# Side-chain swaps in a minibinder against an HxlR-type protein

The target was an HTH hxlR-type domain-containing protein from Actinomycetes.

Target sequence: MTQREPDAGAILPYCPYFDAATRMLGRRWAATVLRVLVVGPARFSDIAAAIPGMTDKLLSQRLKDLEVEGMVERRVDPGPPVRVDYRLTEKGAALSKVLLALNRWALRWVEPVAH

Starting binder sequence: SVSFMEWLFENRDEYSDDEQVELIEDYIRWMFNGFKYPKRFLRKVYRSNLRLYRRVRVSRRVRRAYRRLLRRIRRAIRR

In silico complex, binder last:
Amino acid sequence: MTQREPDAGAILPYCPYFDAATRMLGRRWAATVLRVLVVGPARFSDIAAAIPGMTDKLLSQRLKDLEVEGMVERRVDPGPPVRVDYRLTEKGAALSKVLLALNRWALRWVEPVAH
Amino acid sequence: SVSFMEWLFENRDEYSDDEQVELIEDYIRWMFNGFKYPKRFLRKVYRSNLRLYRRVRVSRRVRRAYRRLLRRIRRAIRR
């Protein structure tokens, strides 16, 4: 896998690639949807059931956002009955390794936010 | 499209046995973190991982870690 190099001639307060990645992950419910899909392919209802308090409308929007970003794909099994599930793309699966490492770090160092 | 375990083993030449074991343990920590998954989802995850476990060629250490994952998923289904 080839990694892009930052522009060495610019010393900026942020790295464009890293900043974009953290913004994607920081969107409300995006990381939580990925928490399910890293485990395995899932139907819409499986994801919804795993995330109490998330509305179907918001879940649908987050899955669409993740599809547009190339992280998740919607797959139709023609059946019968017709079944639809969501799963990680190659790009999304590659990110999973990073998410797992972040989770390991967080389990050791981070106190969960109260209230 | 792939699961994380399928991706790991498609790319396993990039990782030592120790790294593969650590990644499997990280996946266990990720899955079993207080999140409650529907049992039908866990059964699907179990079946796909069992199929992969049976066909993958890995060291004894890595296979042992993968067996721990399978046992952990099975326990969660039974609760």
């Amino acid at each position: 896998m080839t990694q892009r190099e930052p522009d060495a001639g610019a010393i900026l307060p942020y790295c464009p690639y890293f900043d974009a990645a953290t913004r994607m992950l920081g969107r409300r419910w995006a990381a939580t949807v990925l928490r399910v899909l890293v485990v395995g392919p899932a139907r819409f209802s499986d994801i919804a059931a795993a995330i109490p308090g998330m509305t179907d409308k918001l879940l649908s929007q987050r899955l669409k956002d993740l599809e547009v970003e190339g992280m998740v794909e919607r797959r139709v099994d023609p059946g019968p009955p017709v079944r639809v599930d969501y799963r990680l793309t190659e790009k999304g699966a590659a990110l999973s390794k990073v998410l797992l490492a972040l989770n390991r770090w967080a389990l050791r160092w981070v106190e969960p936010v109260a209230h | 499209s792939v699961s994380f375990m399928e991706w790991l083993f498609e790319n396993r030449d990039e990782y030592s046995d120790d790294e593969q074991v650590e990644l499997i343990e990280d996946y266990i920590r990720w899955m079993f973190n207080g999140f409650k998954y529907p049992k039908r989802f866990l059964r699907k995850v179990y079946r796909s991982n069992l199929r992969l476990y049976r066909r993958v060629r890995v060291s004894r250490r890595v296979r042992r870690a993968y067996r721990r994952l399978l046992r952990r998923i099975r326990r969660a289904i039974r609760r």

All structures and binding effects described here were predicted by computation, and none was measured experimentally.

## 1. Binder position 38

Asparagine in place of Pro38 left predicted affinity about the same. The loop proline had rested against target Asp46 and Ala49, whereas asparagine hydrogen-bonded to Asp46. The polar contact may have made up for the lost packing. The swap was not kept.

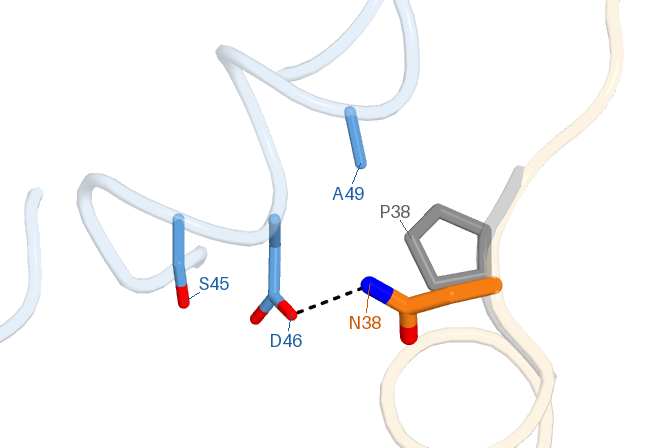
Asparagine in place of Pro38 near target Ser45, Asp46 and Ala49, with the old side chain gray, the new one orange and target residues blue. Dashes in these pictures mark polar contacts in a single prediction; the text counts only contacts that most of the models share.

## 2. Binder positions 4 and 41

Arginine in place of Phe4, with methionine in place of Phe41, was predicted to diminish binding sharply. In the binder's first helix, Phe4 had packed against target Ser96, Lys97 and Leu100. In its third, Phe41 had covered target Val36, Val39, Gly40, Ala42 and Asp46. The mutant could not be placed reliably on the target, so its contacts offered no explanation, although removing both rings plausibly cost much nonpolar packing.

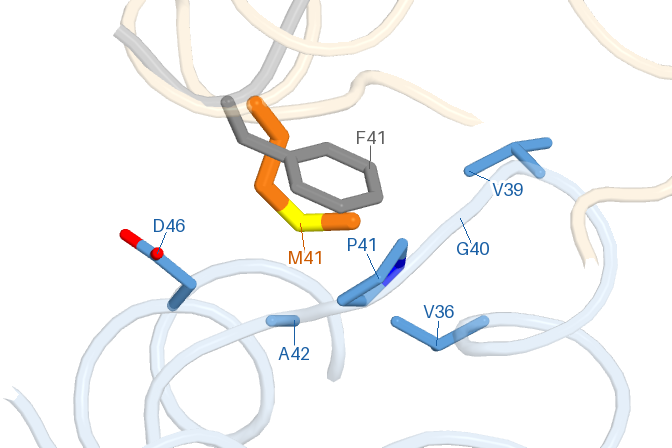
Methionine in place of Phe41, shown with target Val36, Val39, Gly40, Ala42 and Asp46.

## 3. Binder positions 29 and 30

With leucine in place of both Arg29 and Trp30, predicted affinity rose, and this mutant became the best design so far. In the binder's second helix, Arg29 had touched target Leu107 but lain near the similarly charged Arg104. Leu29 packed against both, probably relieving repulsion. Leu30 retained most of the tryptophan's partners, namely target Arg35, Val38, Leu100 and Asn103, but lost Leu99 and a hydrogen bond to the Arg35 backbone. Neither swap was tested alone, so the gain belonged to the pair.

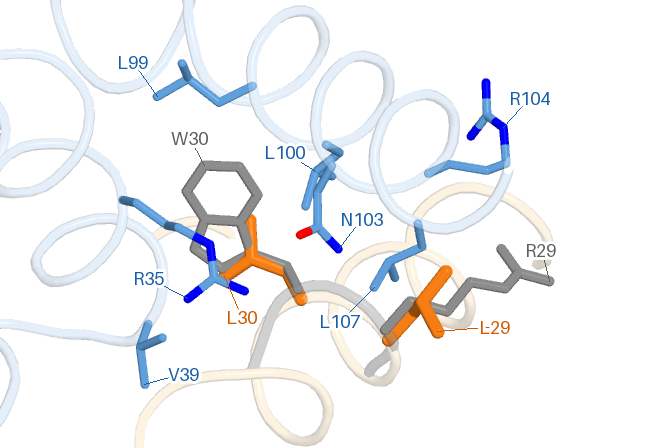
Leucine in place of both Arg29 and Trp30, near target Arg35, Leu100, Asn103, Arg104 and Leu107.

## 4. Binder positions 27 and 41

The mutant with methionine in place of Tyr27 and asparagine in place of Phe41 ranked far worse than the best design so far. Met27, in the second helix, still lay against target Val38 and Val39 but lacked the tyrosine's hydrogen bond to the Val39 backbone. Asn41 reached only target Asp46, giving up Val39, Gly40 and Ala42. Both swaps thus appeared to loosen the hold around target Val39.

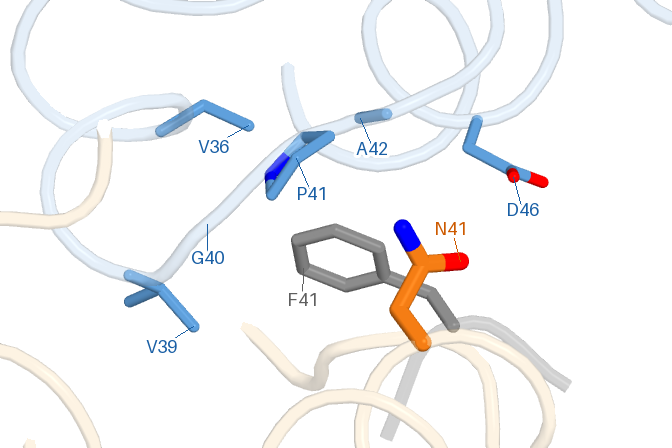
Asparagine in place of Phe41, with target Val39, Gly40, Ala42 and Asp46.

## 5. Binder positions 30 and 35

Predicted affinity fell steeply with proline in place of Leu30 and isoleucine in place of Phe35. Pro30 only grazed the target, losing the leucine's packing and its backbone hydrogen bond to target Arg35. In the following binder loop, Ile35 contacted target Arg35, whereas phenylalanine had met Thr32 and Val36. Proline lacks a backbone amide hydrogen and may have distorted the second helix, though its share of the loss was not isolated.

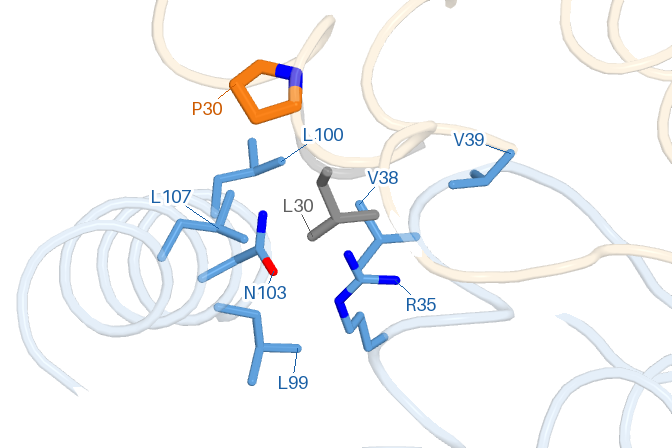
Proline in place of Leu30, with target Arg35, Val38, Leu100, Asn103 and Leu107.

## 6. Binder positions 38 and 66

Serine in place of Pro38, with phenylalanine in place of Tyr66, ranked about level with the best design so far and was not retained. Ser38 gave up the proline's contact with target Ala49 and merely brushed Asp46. Position 66, in the binder's fourth helix, had no consistent target contact with either ring. The proline again seemed dispensable.

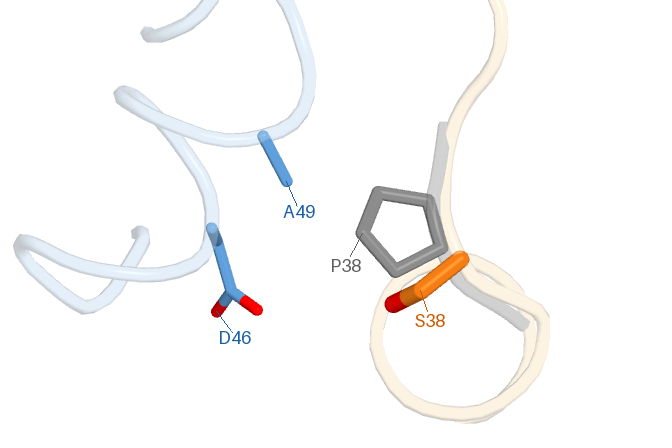
Serine in place of Pro38, near target Asp46 and Ala49.

## 7. Binder position 41

Lysine in place of Phe41 was predicted to diminish binding. Lysine hydrogen-bonded to the backbone of target Gly40 and Pro41, but the ring's packing on Val39, Gly40, Ala42 and Asp46 disappeared. Nearby, binder Tyr37 and Pro38 also lost contacts. This single swap suggested that covering the largely nonpolar patch was worth more than adding hydrogen bonds to it.

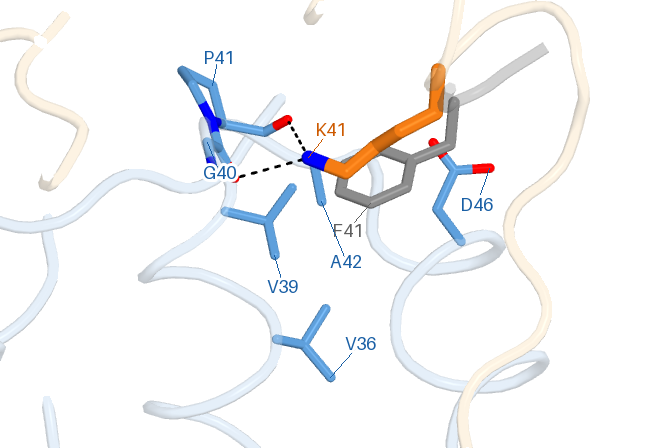
Lysine in place of Phe41, with target Val39, Gly40, Pro41, Ala42 and Asp46.

## 8. Binder position 10

Asparagine in place of Glu10 made little difference to predicted binding and was set aside. The glutamate, in the first helix, had sat close to target Glu90, while asparagine made no lasting contact. Any repulsion between the two acids was probably weak. New contacts between the binder's N-terminus and target Arg87 and Leu88 brought no evident benefit either.

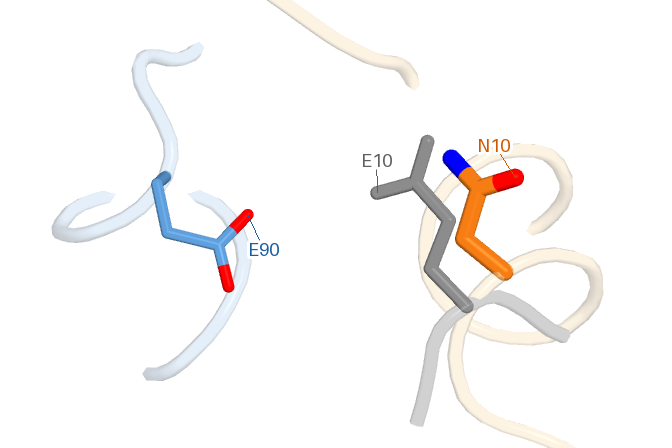
Asparagine in place of Glu10, shown with target Glu90.

## 9. Binder positions 2 and 44

Glycine in place of Val2, with arginine in place of Lys44, was predicted to boost binding, and both swaps were carried forward. In the binder's N-terminal loop, valine had packed against target Arg87, which glycine only skimmed. Binder Phe4 exchanged its packing on target Val38 for a hydrogen bond between their backbones, perhaps helped by glycine's flexibility. In the third helix, Arg44 formed a salt bridge with target Asp46, replacing the lysine's bridge to Asp85, and lay against target Arg43 despite their like charges. Either swap, or both, could have produced the gain.

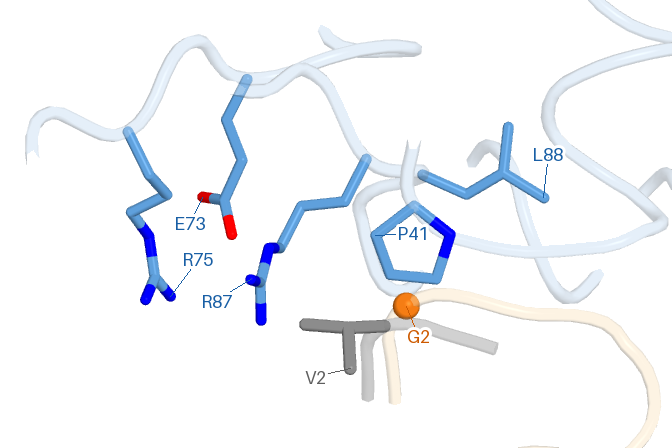
Glycine in place of Val2, with target Pro41, Glu73, Arg87 and Leu88.

## 10. Binder positions 27 and 37

With alanine in place of Tyr27 and glycine in place of Tyr37, the mutant was predicted to bind far worse than the best design so far. Ala27 lost the packing on target Val38 and Val39 and the hydrogen bond to the Val39 backbone. Gly37, in a loop, lost the packing on target Val36 and Ala50. Such small residues probably left this nonpolar surface uncovered, but the cost could not be divided between them.

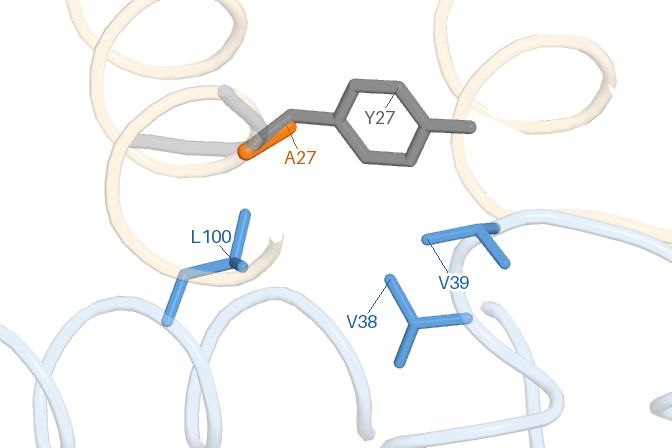
Alanine in place of Tyr27, with target Val38, Val39 and Leu100.

## 11. Binder position 23

Predicted affinity held roughly steady with phenylalanine in place of Leu23. Either side chain packed against target Lys97 from the second helix, although binder Tyr15 lost its own packing on that lysine in the mutant. The larger ring found no new partner, and leucine stayed.

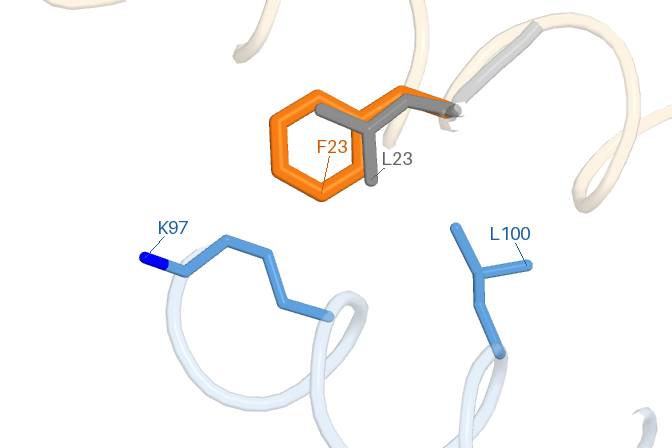
Phenylalanine in place of Leu23, near target Lys97 and Leu100.

## 12. Binder positions 31 and 36

Tryptophan in place of Met31, with tyrosine in place of Lys36, ranked worse. Trp31, in the second helix, touched target Val39 as methionine had, and Tyr36 extended from its loop onto target Ala50 and Pro52, where lysine had made little contact. However, binder Asn33 lost its contacts with target Asn103 and Leu107, and binder Phe35 left target Thr32. The added bulk may have shifted the loop, at a cost that the new contacts did not repay.

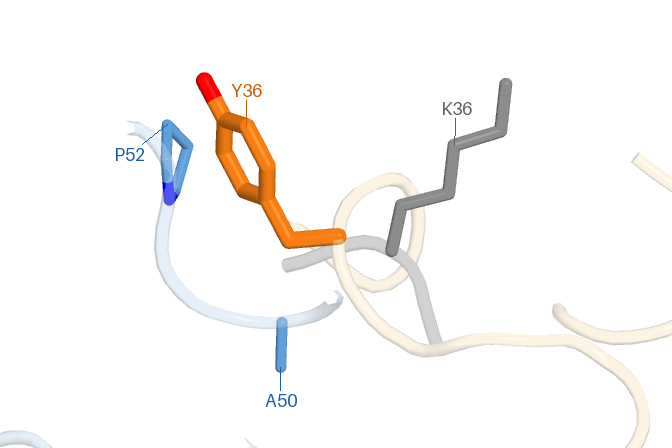
Tyrosine in place of Lys36, near target Ala50 and Pro52.

## 13. Binder positions 31 and 41

Predicted affinity fell with leucine in place of both Met31 and Phe41. Leu31 preserved the contact with target Val39. Leu41 kept target Ala42 and Asp46 but no longer reached Val39 or Gly40. Although the swaps were not separated, the result fitted the idea that this patch needed the breadth of a ring as well as a nonpolar side chain.

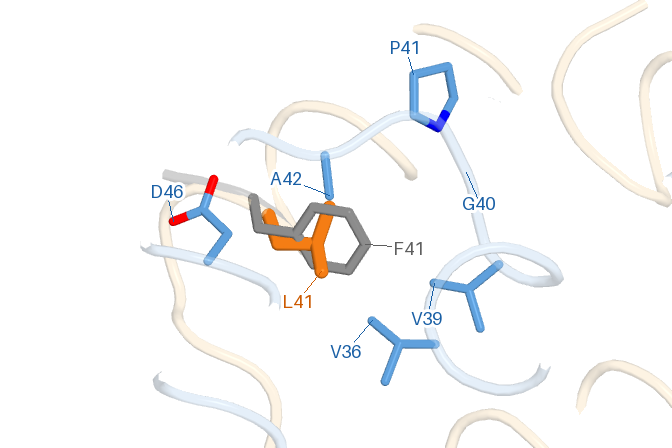
Leucine in place of Phe41, with target Val39, Gly40, Ala42 and Asp46.

## 14. Binder positions 25 and 35

The mutant with aspartate in place of Glu25 and tyrosine in place of Phe35 ranked about the same and was not adopted. Neither acid at position 25, in the second helix, engaged the target consistently. Tyr35 retained packing on target Thr32 and Arg35 while losing Val36, so the site appeared to tolerate a hydroxyl on the ring.

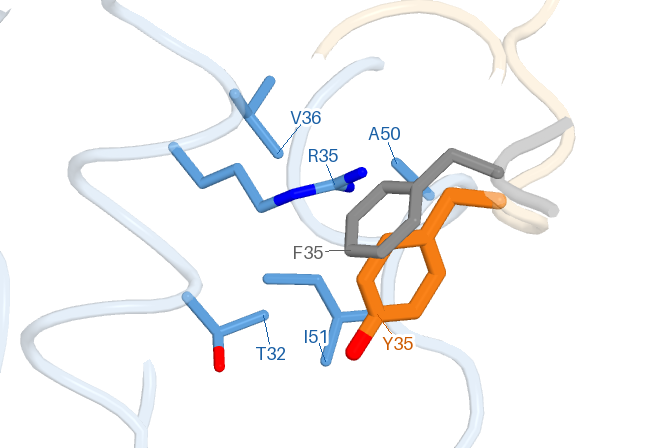
Tyrosine in place of Phe35, with target Thr32, Arg35, Val36 and Ala50.

## 15. Binder positions 37 and 44

Methionine in place of Tyr37, with aspartate in place of Arg44, left predicted binding essentially unchanged, and neither was kept. Met37 made only glancing contacts, whereas tyrosine had packed on target Val36 and Ala50. Asp44 replaced the salt bridge to target Asp46 with a pairing of like charges. These contacts did not explain the neutral result, though new packing by binder Arg40 and Phe41 may have compensated. Neither Tyr37 nor Arg44 appeared essential.

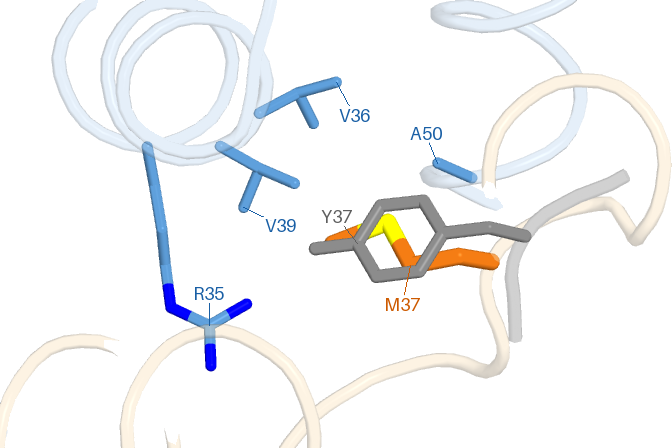
Methionine in place of Tyr37, with target Val36, Val39 and Ala50.

## 16. Binder positions 15 and 25

With alanine in place of Tyr15 and glutamine in place of Glu25, the ranking hardly moved, and the best design so far stood. The loop tyrosine had packed against target Lys97 and hydrogen-bonded to it, and alanine did neither. Position 25 again had no regular partner. The tyrosine's contacts therefore seemed to contribute little.

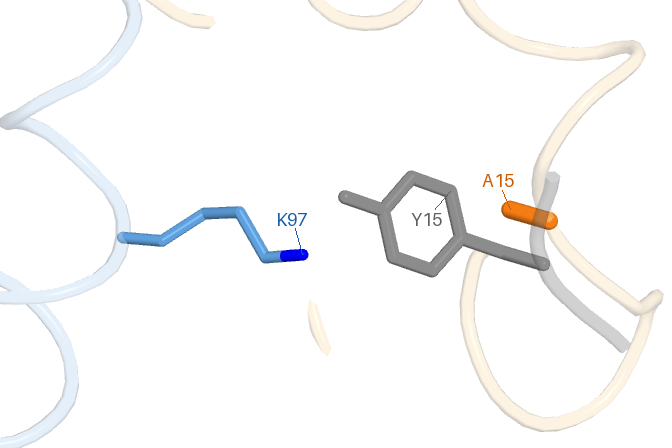
Alanine in place of Tyr15, shown with target Lys97.

## 17. Binder positions 2 and 3

The mutant with isoleucine in place of both Gly2 and Ser3 was predicted to bind about equally well and was not carried forward. The original residues had touched the target only lightly, whereas Ile2 packed on target Arg87 and Ile3 on target Pro41. Binder Phe4 lost its backbone hydrogen bond to target Val38, and binder Asn33 its bond to target Asn103, possibly offsetting the added packing.

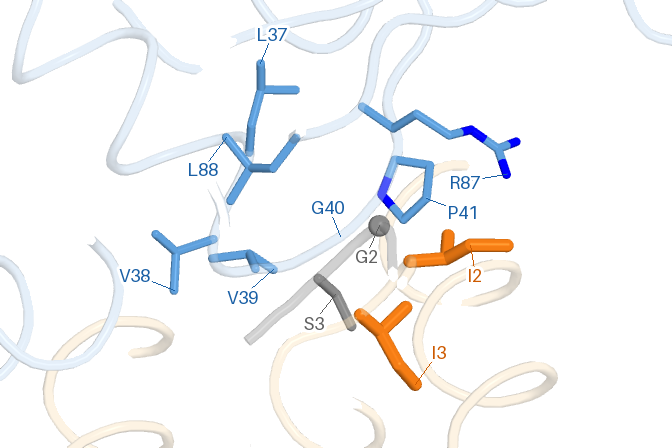
Isoleucine in place of both Gly2 and Ser3, near target Val38, Pro41, Arg87 and Leu88.

## 18. Binder position 33

Serine in place of Asn33 was predicted to boost binding and was kept. Like asparagine, this loop serine hydrogen-bonded to target Asn103 and packed on Leu107, but it also bonded to Arg35. Binder Phe35 exchanged target Arg35 for Ala50, and binder Tyr37 gained target Val39. The shorter polar side chain probably fitted better here and let the neighboring rings settle.

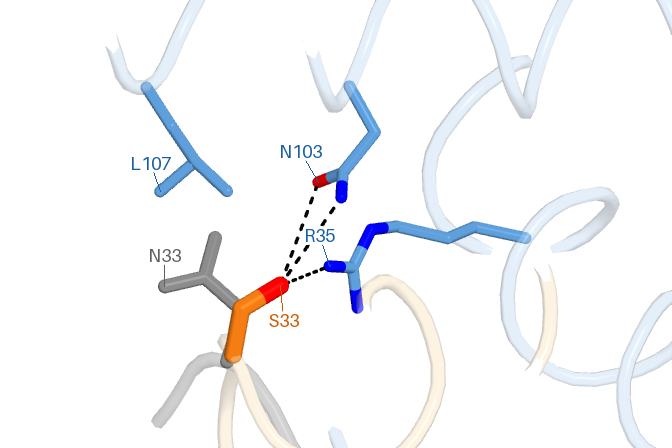
Serine in place of Asn33, near target Arg35, Asn103 and Leu107.

## The best design overall

Mutant 18 was the best design and ranked far better than the start. It carried glycine in place of Val2, leucine in place of both Arg29 and Trp30, serine in place of Asn33 and arginine in place of Lys44. Its interface was predicted with confidence.

Final binder sequence: SGSFMEWLFENRDEYSDDEQVELIEDYILLMFSGFKYPKRFLRRVYRSNLRLYRRVRVSRRVRRAYRRLLRRIRRAIRR

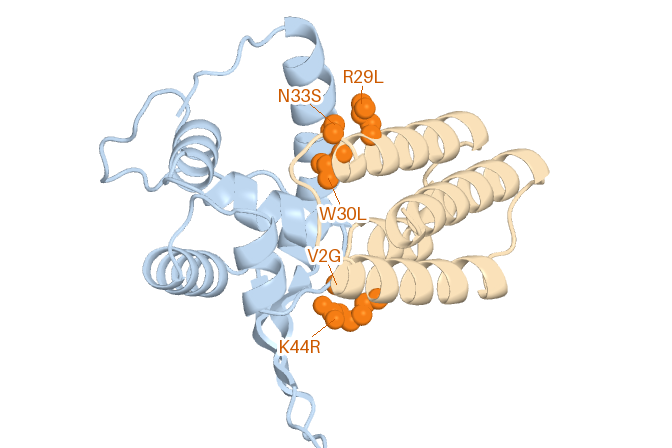
The whole final complex, with the target pale blue, the binder pale orange and side chains that differ from the start as orange spheres.

## What the predictions favored

The predictions favored aromatic cover around target Val39. The clearest case was binder Phe41: lysine alone ranked worse, as did every paired swap that removed the ring. Binder Tyr27, which combined packing with a hydrogen bond to the target backbone, and Phe4, which lay on target Val38, Ser96 and Leu100, also appeared important, though both were changed only in pairs.

Facing target Arg35 and the helix bearing Asn103, Arg104 and Leu107, the preferred binder had leucines at positions 29 and 30 and a small hydrogen-bonding serine at 33. Binder Gly2 and Arg44 helped as a pair, yet each was later replaced, alongside another swap, without a clear penalty. Binder positions 10, 15, 23, 25 and 38 tolerated the swaps tried, and position 35 accepted phenylalanine or tyrosine.

The predictions argued against removing the rings at binder positions 4, 27 and 41. On the evidence of paired swaps, they also disfavored proline in the second helix, a positive charge beside target Arg104, and bulky aromatics at binder positions 31 and 36 together.